# Side-chain replacements in a nanobody against thiopurine S-methyltransferase

The target was thiopurine S-methyltransferase from *Halochromatium salexigens*.

Target sequence: MGLYRAGKRESLPRDVRHLAKLLPDGVRSLLITLEYDQSRMKGPPFSVAEREVRTLFEPSFQVETLSVFDALAESPRFRARGLEALSERIYRLQRCARTP

Starting nanobody, numbered sequentially along the chain: DVQLQASGGGSVQAGGSLRLSCVASQNIDDEYVLGWYRQVPGSQRERVALIFEDAPFYAGSVEGRFTISRDNAKNSIYLQMNNLKPEDSAVYYCRAVLKKAYWGQGTQVTVSS

In silico complex, binder last:
């Protein structure tokens, strides 16, 4: 039972591997990400596309997209930086059972 | 569209408790991700607690002190806030998300030391 967000982009694969080692089989967590044009804004929070989430997490987790939400209108900091699109995504992650 | 009406904010001293309520204009079923967010002027709105089905999820800063719950019969979402700290002072917004996000109007929580 955790509420996670991406920290630094270059450490994300390591953070996912760390979570996969630590979490017991079957444990559920929520992951919240933003998706936007990373060339327009550096972060944090960093842009993580759904395809990236699935590539990183599906080796060890079941990934279910729970919501995709257009967050631009409610994000004055990001609008001020000139973003034309911003989505928030919420995923449920369930740690897969480890099989020899 | 879902309309959300937030209430229960107020002023308390540090260590005190408050219970926030949010009533939805329509039935909110288990497919919605429900939650509470908070915002201090000049800062981004931050996630405090989410609930999906019957499973709650908390930001680390409030875990153990805050409890999110839902009552489908009353179309309501709650946030019980215990052991409040001055850094918990903010406008609190409830949220319901399915294909679109619906927000309450906010309720002010002020915690004095």
């Amino acid at each position: 039972m955790g509420l996670y967000r991406a920290g630094k982009r270059e450490s994300l694969p390591r953070d996912v591997r760390h979570l996969a080692k630590l979490l017991p089989d079957g444990v559920r967590s929520l992951l919240i990400t933003l998706e936007y044009d990373q060339s327009r804004m550096k972060g944090p929070p960093f842009s993580v596309a759904e395809r990236e989430v699935r590539t990183l997490f599906e080796p060890s987790f079941q990934v279910e997209t729970l919501s995709v939400f257009d967050a631009l209108a409610e994000s004055p900091r990001f609008r001020a930086r000139g973003l034309e699109a911003l989505s928030e995504r919420i995923y449920r992650l369930q740690r897969c059972a480890r099989t020899p | 569209d879902v309309q959300l009406q937030a209430s229960g904010g107020g002023s308390v001293q540090a260590g005190g408790s408050l219970r926030l309520s949010c009533v939805a204009s329509q039935n909110i079923d288990d497919e919605y991700v429900l939650g509470w967010y908070r915002q201090v002027p000049g800062s981004q709105r931050e996630r405090v607690a989410l609930i999906f089905e019957d499973a709650p999820f908390y930001a680390g800063s409030v875990e153990g002190r805050f409890t999110i719950s839902r009552d489908n019969a009353k179309n309501s979402i709650y946030l019980q806030m215990n052991n409040l700290k001055p850094e918990d002072s903010a406008v609190y917004y409830c949220r319901a998300v399915l294909k679109k996000a619906y927000w309450g109007q906010g309720t002010q929580v002020t915690v004095s030391s």

All structures and effects on binding were computed rather than measured, and may be mistaken.

## 1. F52I + R95K

The first round altered the binder's F52 in CDR2 and R95 in CDR3. Neither had known contacts, because the starting nanobody could not be placed reliably on the target. The variant ranked lower and was dropped. Its position was equally uncertain, leaving no structural explanation.

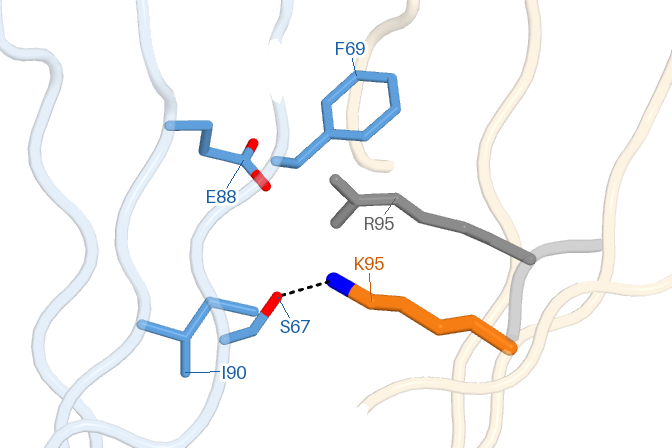
R95K near target S67, F69, E88 and I90, with the old side chain gray, the new one orange and target residues blue. Dashes in these pictures mark polar contacts in a single prediction; only those that persist from model to model count as bonds in the text.

## 2. Y58K + R95V + K99M

Again from the start, CDR2 exchanged an aromatic residue for lysine and CDR3 gave up two positive charges, all at positions without defined partners. Computed binding went down. No dependable complex emerged, and the starting sequence was retained.

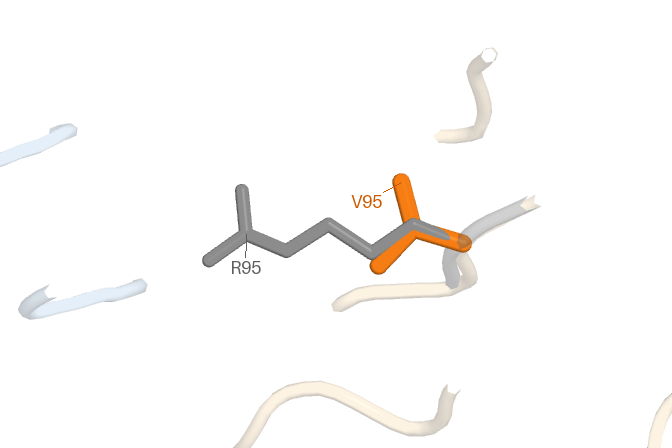
R95V, with the old binder laid onto the new pose and no target residue near enough to draw.

## 3. P56G + L98K

The binder's P56 in CDR2 and L98 in CDR3 likewise had no established contacts. Replacing them brought a large predicted gain, and the pair was carried forward. The nanobody now had a defined position, with G56 grazing target M1 and K98 making a backbone hydrogen bond to target S67. Glycine may have freed CDR2 to settle against the target, and lysine may suit an exposed site better than leucine, but their effects were not separated.

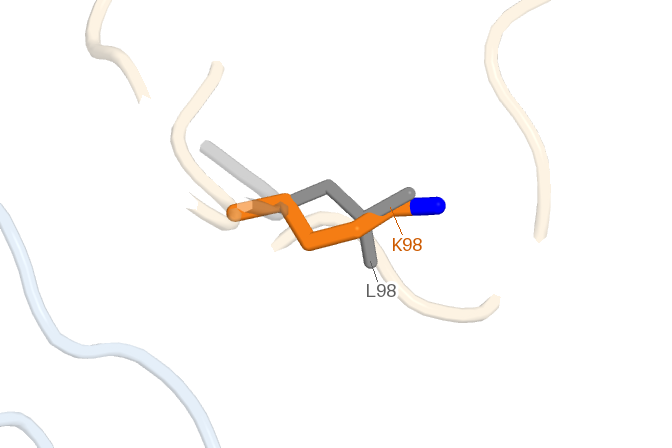
L98K, with no target residue close enough to be shown.

## 4. L50I + F57M

In CDR2 of the best design so far, L50 lay against target L3 and L30, while F57 covered target M1, L3, R28, S29 and L30. The modelled interface deteriorated sharply, and the variant was discarded. It could no longer be placed with confidence. Both replacements were hydrophobic, suggesting that this patch needed a particular shape as well as nonpolar surface.

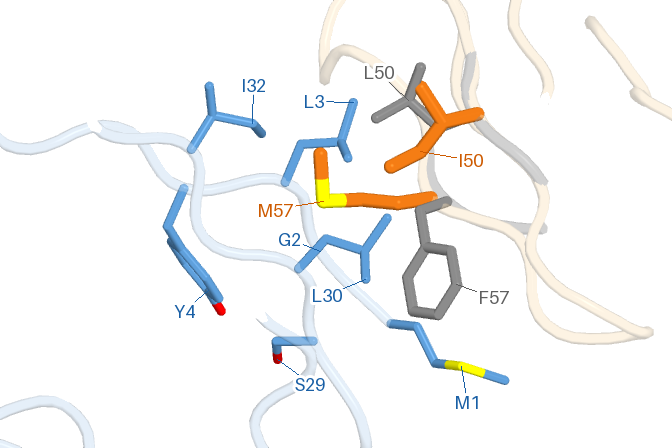
F57M + L50I laid onto the earlier pose, near target M1, L3, S29, L30 and I32.

## 5. F52I + E53H + A55E

Within CDR2, F52 rested on target L66 and R92, E53 formed a salt bridge with that arginine, and A55 only brushed target M1 and R28. The variant ranked higher and became the best design so far.

I52 retained the contact with L66 and H53 merely skimmed R92, but E55 lay along R28 and formed a salt bridge with it. Main-chain hydrogen bonds also appeared between binder Y58 and target M1, and between binder K98 and target V68. The new charge pair and backbone bonds plausibly outweighed what was given up at R92.

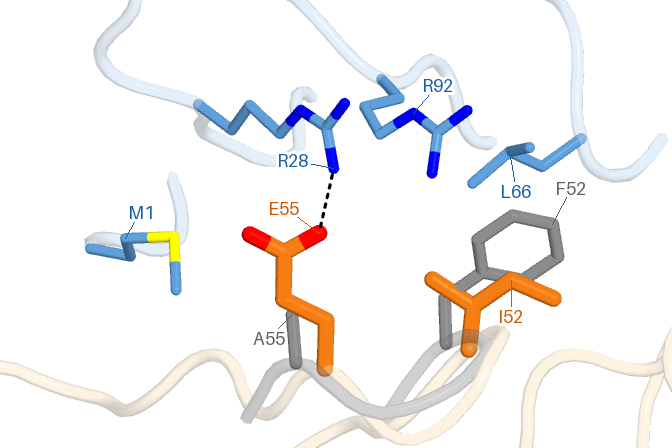
A55E + F52I beside target M1, R28, L66 and R92.

## 6. F57W + R95M + K98R

The binder's F57 occupied the patch around target L30, R95 formed a salt bridge with target E88, and K98 made backbone hydrogen bonds to target S67 and V68. Predicted affinity was far lower, so none of the replacements was kept. The binding position became uncertain. Methionine could not pair with the glutamate, and tryptophan may have been too large for the patch.

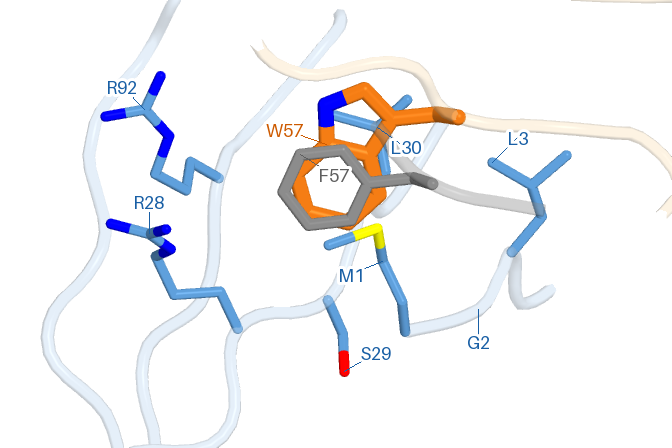
F57W among target M1, L3, R28, S29 and L30.

## 7. V33D + F57L + R95W

V33 in CDR1 sat against target L66 and I90, and was replaced along with the binder's F57 and R95, the partners of the L30 patch and E88. A large predicted loss followed, and the variant, which had no reliable placement, was rejected. Putting a carboxylate against aliphatic side chains was probably costly, although the ring and the salt bridge were removed at the same time.

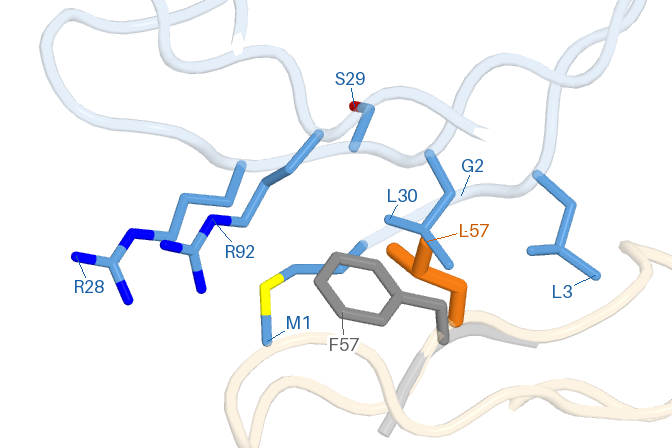
F57L laid onto the earlier pose, beside target M1, L3, R28 and L30.

## 8. E55D + F57I + K100D

The binder's E55 paired with target R28, F57 covered the adjoining patch, and K100 in CDR3 lightly touched target F69. Computed binding went down steeply, and the round 5 design stood. The model gave no trustworthy arrangement. Aspartate preserved the charge at position 55 but may have lacked the reach, while isoleucine offered no flat face to replace the ring.

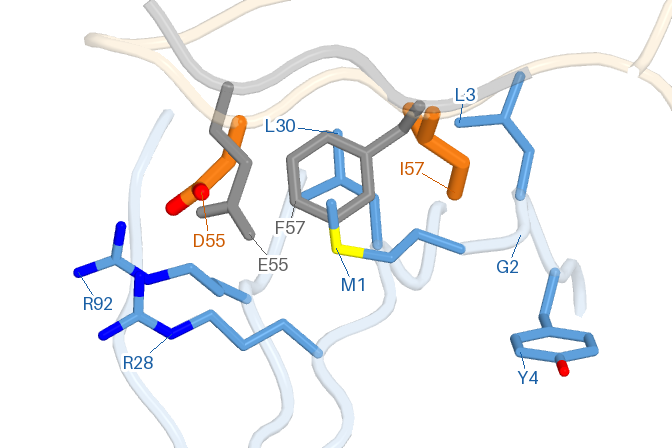
F57I + E55D laid onto the earlier pose, near target M1, L3, R28 and L30.

## 9. L50W + K98T

This round replaced the binder's L50, in contact with target L3 and L30, and K98, hydrogen-bonded to target S67 and V68. The variant ranked far lower and was set aside. Its orientation on the target was unresolved. Tryptophan may have crowded a space fitted to leucine, or threonine may have disturbed the CDR3 backbone.

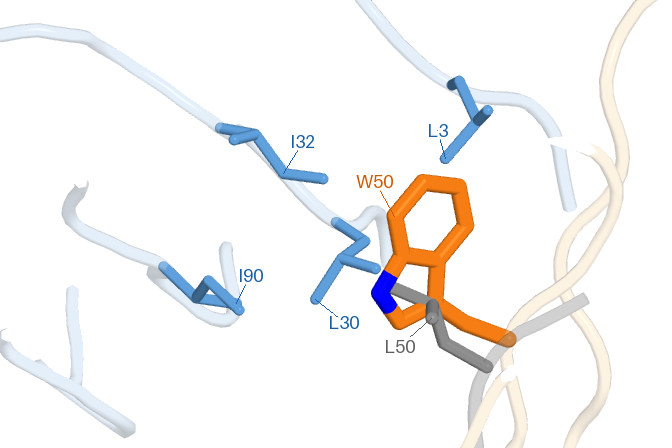
L50W facing target L3, L30, I32 and I90.

## 10. I52Y + H53R + K99N

In CDR2, I52 contacted target L66 and H53 grazed target R92; in CDR3, K99 brushed target V68, F69 and D70. The modelled interface improved, and all three replacements were adopted.

Y52 lay against both L66 and R92, as phenylalanine had earlier. R53 found no lasting partner, and N99 stayed loosely beside V68 and F69. An aromatic ring can lie against leucine and arginine alike, making tyrosine the likeliest contributor, though it was not tested alone.

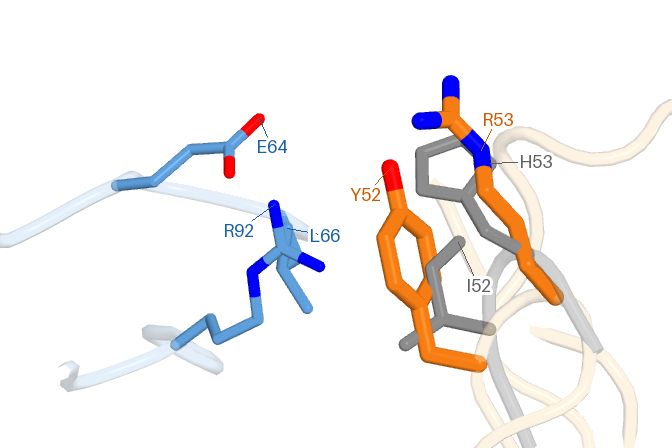
I52Y + H53R near target E64, L66 and R92.

## 11. K98N + N99G

In CDR3, K98 made the backbone bonds to target S67 and V68, and N99 lightly touched target V68 and F69. The result was a large predicted loss, and the pair was not retained. N98 had no persistent contact, and G99 only skimmed target V68, F69 and D70. Further away, binder V33 lost target L66 and binder Y52 lost target R92. The replacements may have changed the loop's conformation enough to loosen the neighbouring contacts.

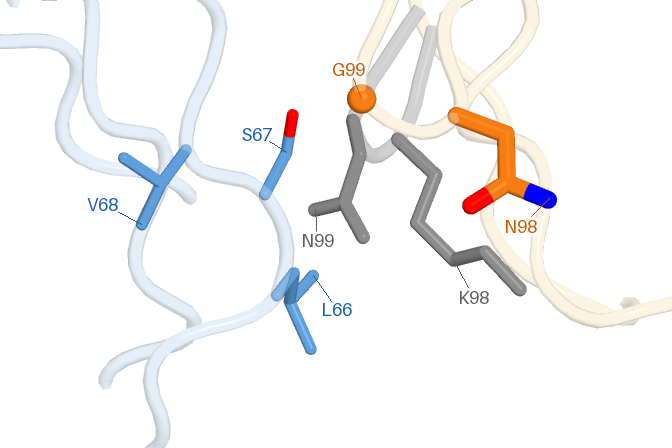
K98N + N99G alongside target L66, S67 and V68.

## 12. V33F + F57V + R95Q

The binder's V33 met target L66 and I90, F57 covered target M1, R28, S29 and L30, and R95 paired with target E88. Predicted affinity was much lower, leaving the round 10 design in place. No convincing complex was obtained. Possible causes were crowding at position 33, unfilled space at 57 and the missing charge at 95.

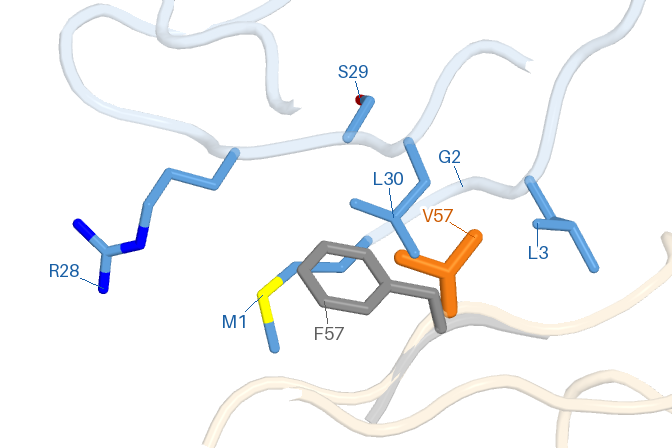
F57V laid onto the earlier pose, near target M1, R28, S29 and L30.

## 13. Y58P + N99Q

Y58 in CDR2 now shared a main-chain hydrogen bond with target L3, while the binder's N99 sat loosely by target V68 and F69. Computed binding was essentially unchanged, and the variant was not adopted. P58, which has no backbone NH, lost the bond and only grazed target M1; Q99 kept the same light contacts. Neither the tyrosine nor its backbone bond appeared essential.

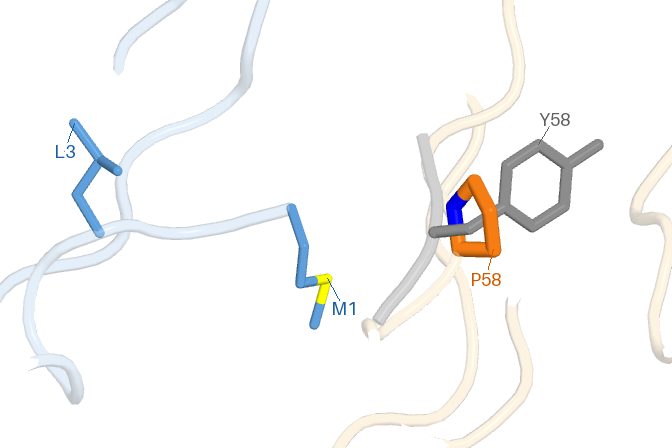
Y58P next to target M1 and L3.

## 14. E55D + Y58I + R95K

The binder's E55 lay against target M1 and R28, forming a salt bridge with the latter; Y58 bonded to the backbone of target L3, and R95 paired with target E88. The modelled interface deteriorated greatly, and the variant was abandoned. It had no well-defined position despite preserving both charges. Since position 58 had tolerated proline, the altered reach and geometry of the charged side chains seemed the likelier cause.

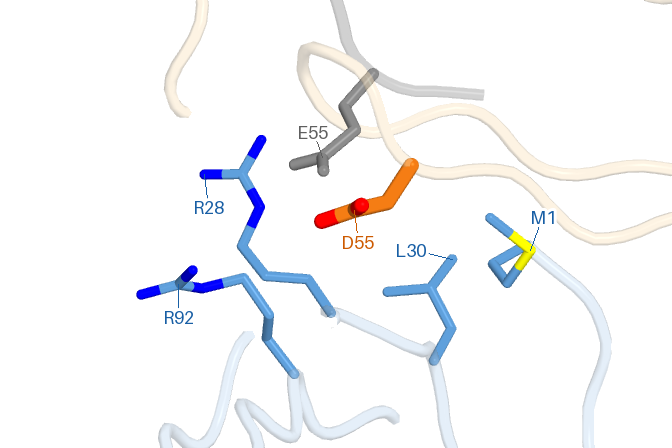
E55D near target M1, R28, L30 and R92.

## 15. V33Y + E55T + F57I

These replacements affected the binder's V33 against target L66 and I90, E55 at target R28, and F57 over the patch around target L30. The design ranked far lower and was not pursued. Its placement was unreliable. Threonine could not form the salt bridge, and tyrosine and isoleucine may both have fitted poorly.

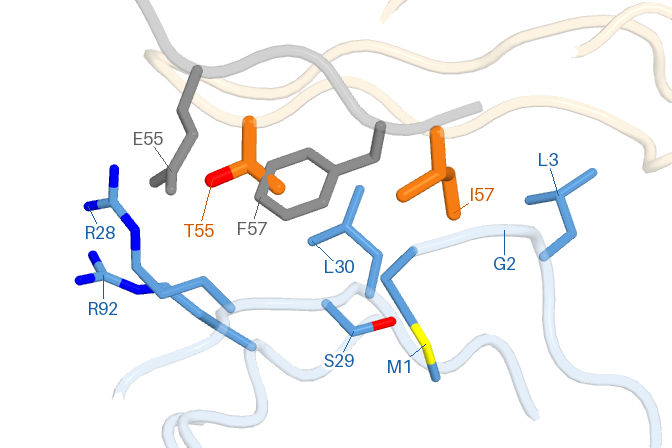
F57I + E55T beside target M1, R28, S29 and L30.

## 16. F57I + Y58G + A59G

Three consecutive CDR2 residues changed: F57, spanning target M1, R28, S29 and L30; Y58, bonded to target L3; and A59, just touching L3. Computed binding went down sharply, and the variant was dropped. I57 reached only S29 and L30, and neither glycine held a contact. Binder E55 gained contact with target R92, but binder K98 lost its bond to target V68. Reduced coverage and a more flexible backbone probably both contributed.

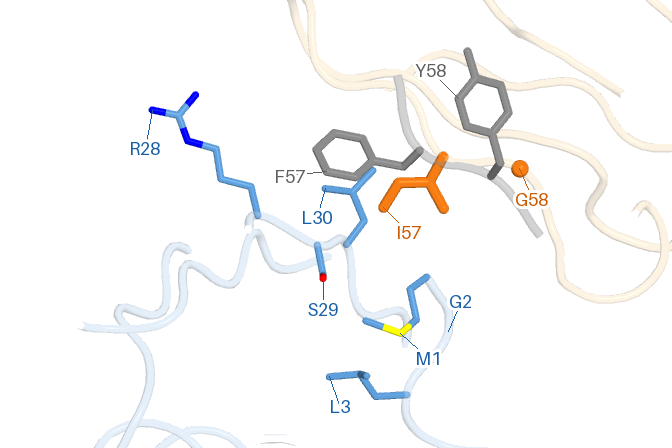
F57I + Y58G near target M1, L3, R28, S29 and L30.

## 17. A59L + V97N + N99V

The binder's A59 grazed target L3, while in CDR3 V97 rested on target F69 and N99 brushed target V68 and F69. Predicted affinity was far lower, and nothing was carried forward. L59 and V99 remained peripheral. N97 still met F69 and added a hydrogen bond to target S67, but binder K98 lost its main-chain bond to V68. A polar amide may have suited the aromatic surface poorly and displaced the loop.

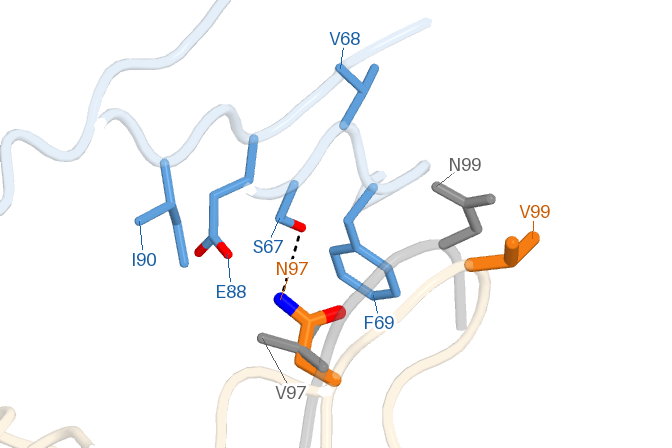
V97N + N99V near target S67, V68 and F69.

## 18. Y52E + E55Q + Y58A

In CDR2, Y52 lay on target L66 and R92, E55 paired with target R28, and Y58 bonded to target L3. The variant ranked lower and was rejected. E52 contacted target L30 and L66 and formed a salt bridge with R92, and binder F57 gained target G2. However, Q55 touched R28 without a charge pair, A58 only skimmed L3, and binder R53 came close to the similarly charged R92. The new bridge apparently did not compensate for these changes and the missing ring at position 52.

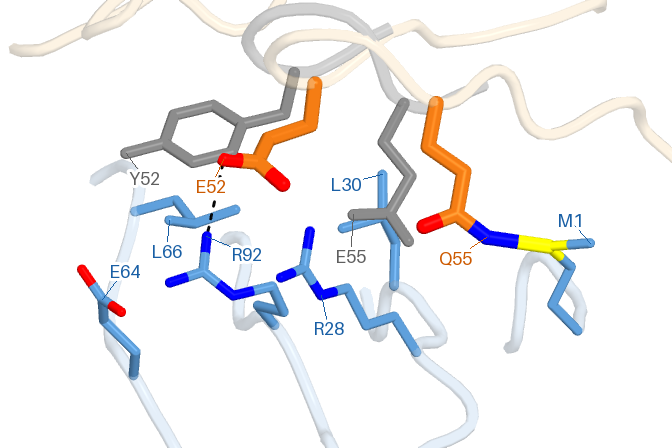
Y52E + E55Q among target R28, L30, L66 and R92.

## 19. Y52I + F57M + N99T

The binder's Y52 contacted target L66 and R92, F57 covered the patch from target M1 to L30, and N99 lay lightly by target V68 and F69. The predicted loss was large, and the variant was discarded.

The nanobody shifted, putting I52 on target L30 and L66 and M57 on target L30 and I32, with T99 just reaching F69. Binder R95 traded target E88 for E74, and binder R53 paired with target E64, but binder V33 and L50 lost L66 and L30, respectively. The rings may have held the original alignment, for which new salt bridges were a poor substitute.

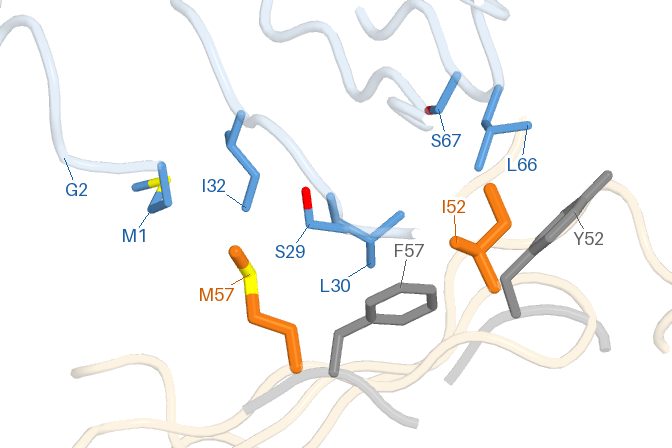
F57M + Y52I near target M1, S29, L30, I32 and L66.

## What the predictions favor

The round 10 design was the best overall, ranking far higher than the start with a confidently modelled interface. It carried F52Y, E53R, A55E, P56G, L98K and K99N.

Final sequence: DVQLQASGGGSVQAGGSLRLSCVASQNIDDEYVLGWYRQVPGSQRERVALIYRDEGFYAGSVEGRFTISRDNAKNSIYLQMNNLKPEDSAVYYCRAVKNKAYWGQGTQVTVSS

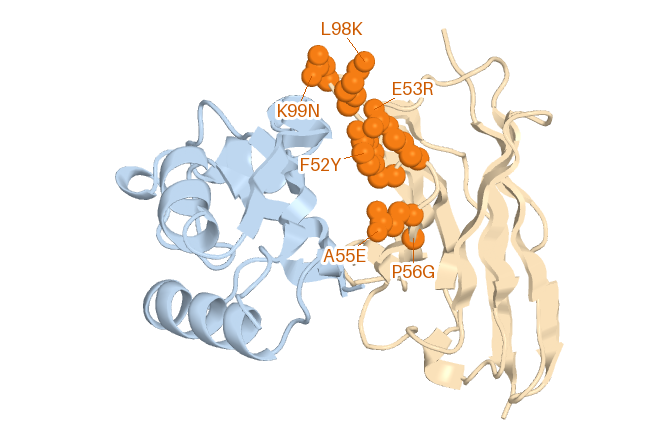
The final complex, with the target pale blue, the binder pale orange and side chains differing from the start as orange spheres.

Because replacements always came in groups, preferences at single positions are inferences. The predictions favor a closely fitted hydrophobic surface on the binder: F57 over target M1, R28, S29 and L30, L50 against target L3 and L30, a small V33 against target L66 and I90, and an aromatic residue at 52 across target L66 and R92. Binder V97 and A101 cover target F69.

Around this surface, they favor long charged side chains on the binder, with E55 reaching target R28 and both R95 and framework R47 reaching target E88. Framework W103 adds a hydrogen bond to target E74. They also favor G56 together with K98, whose backbone bonds tie CDR3 to target S67 and V68. Binder positions 53, 58 and 99 appear more tolerant.

The predictions argue against replacing F57, since every variant that did so ranked far lower. They also disfavor bulk or charge at binder position 33, reshaping L50, shortening or neutralizing E55 or R95, and gaining a polar contact at the expense of the existing packing or the CDR3 backbone bonds.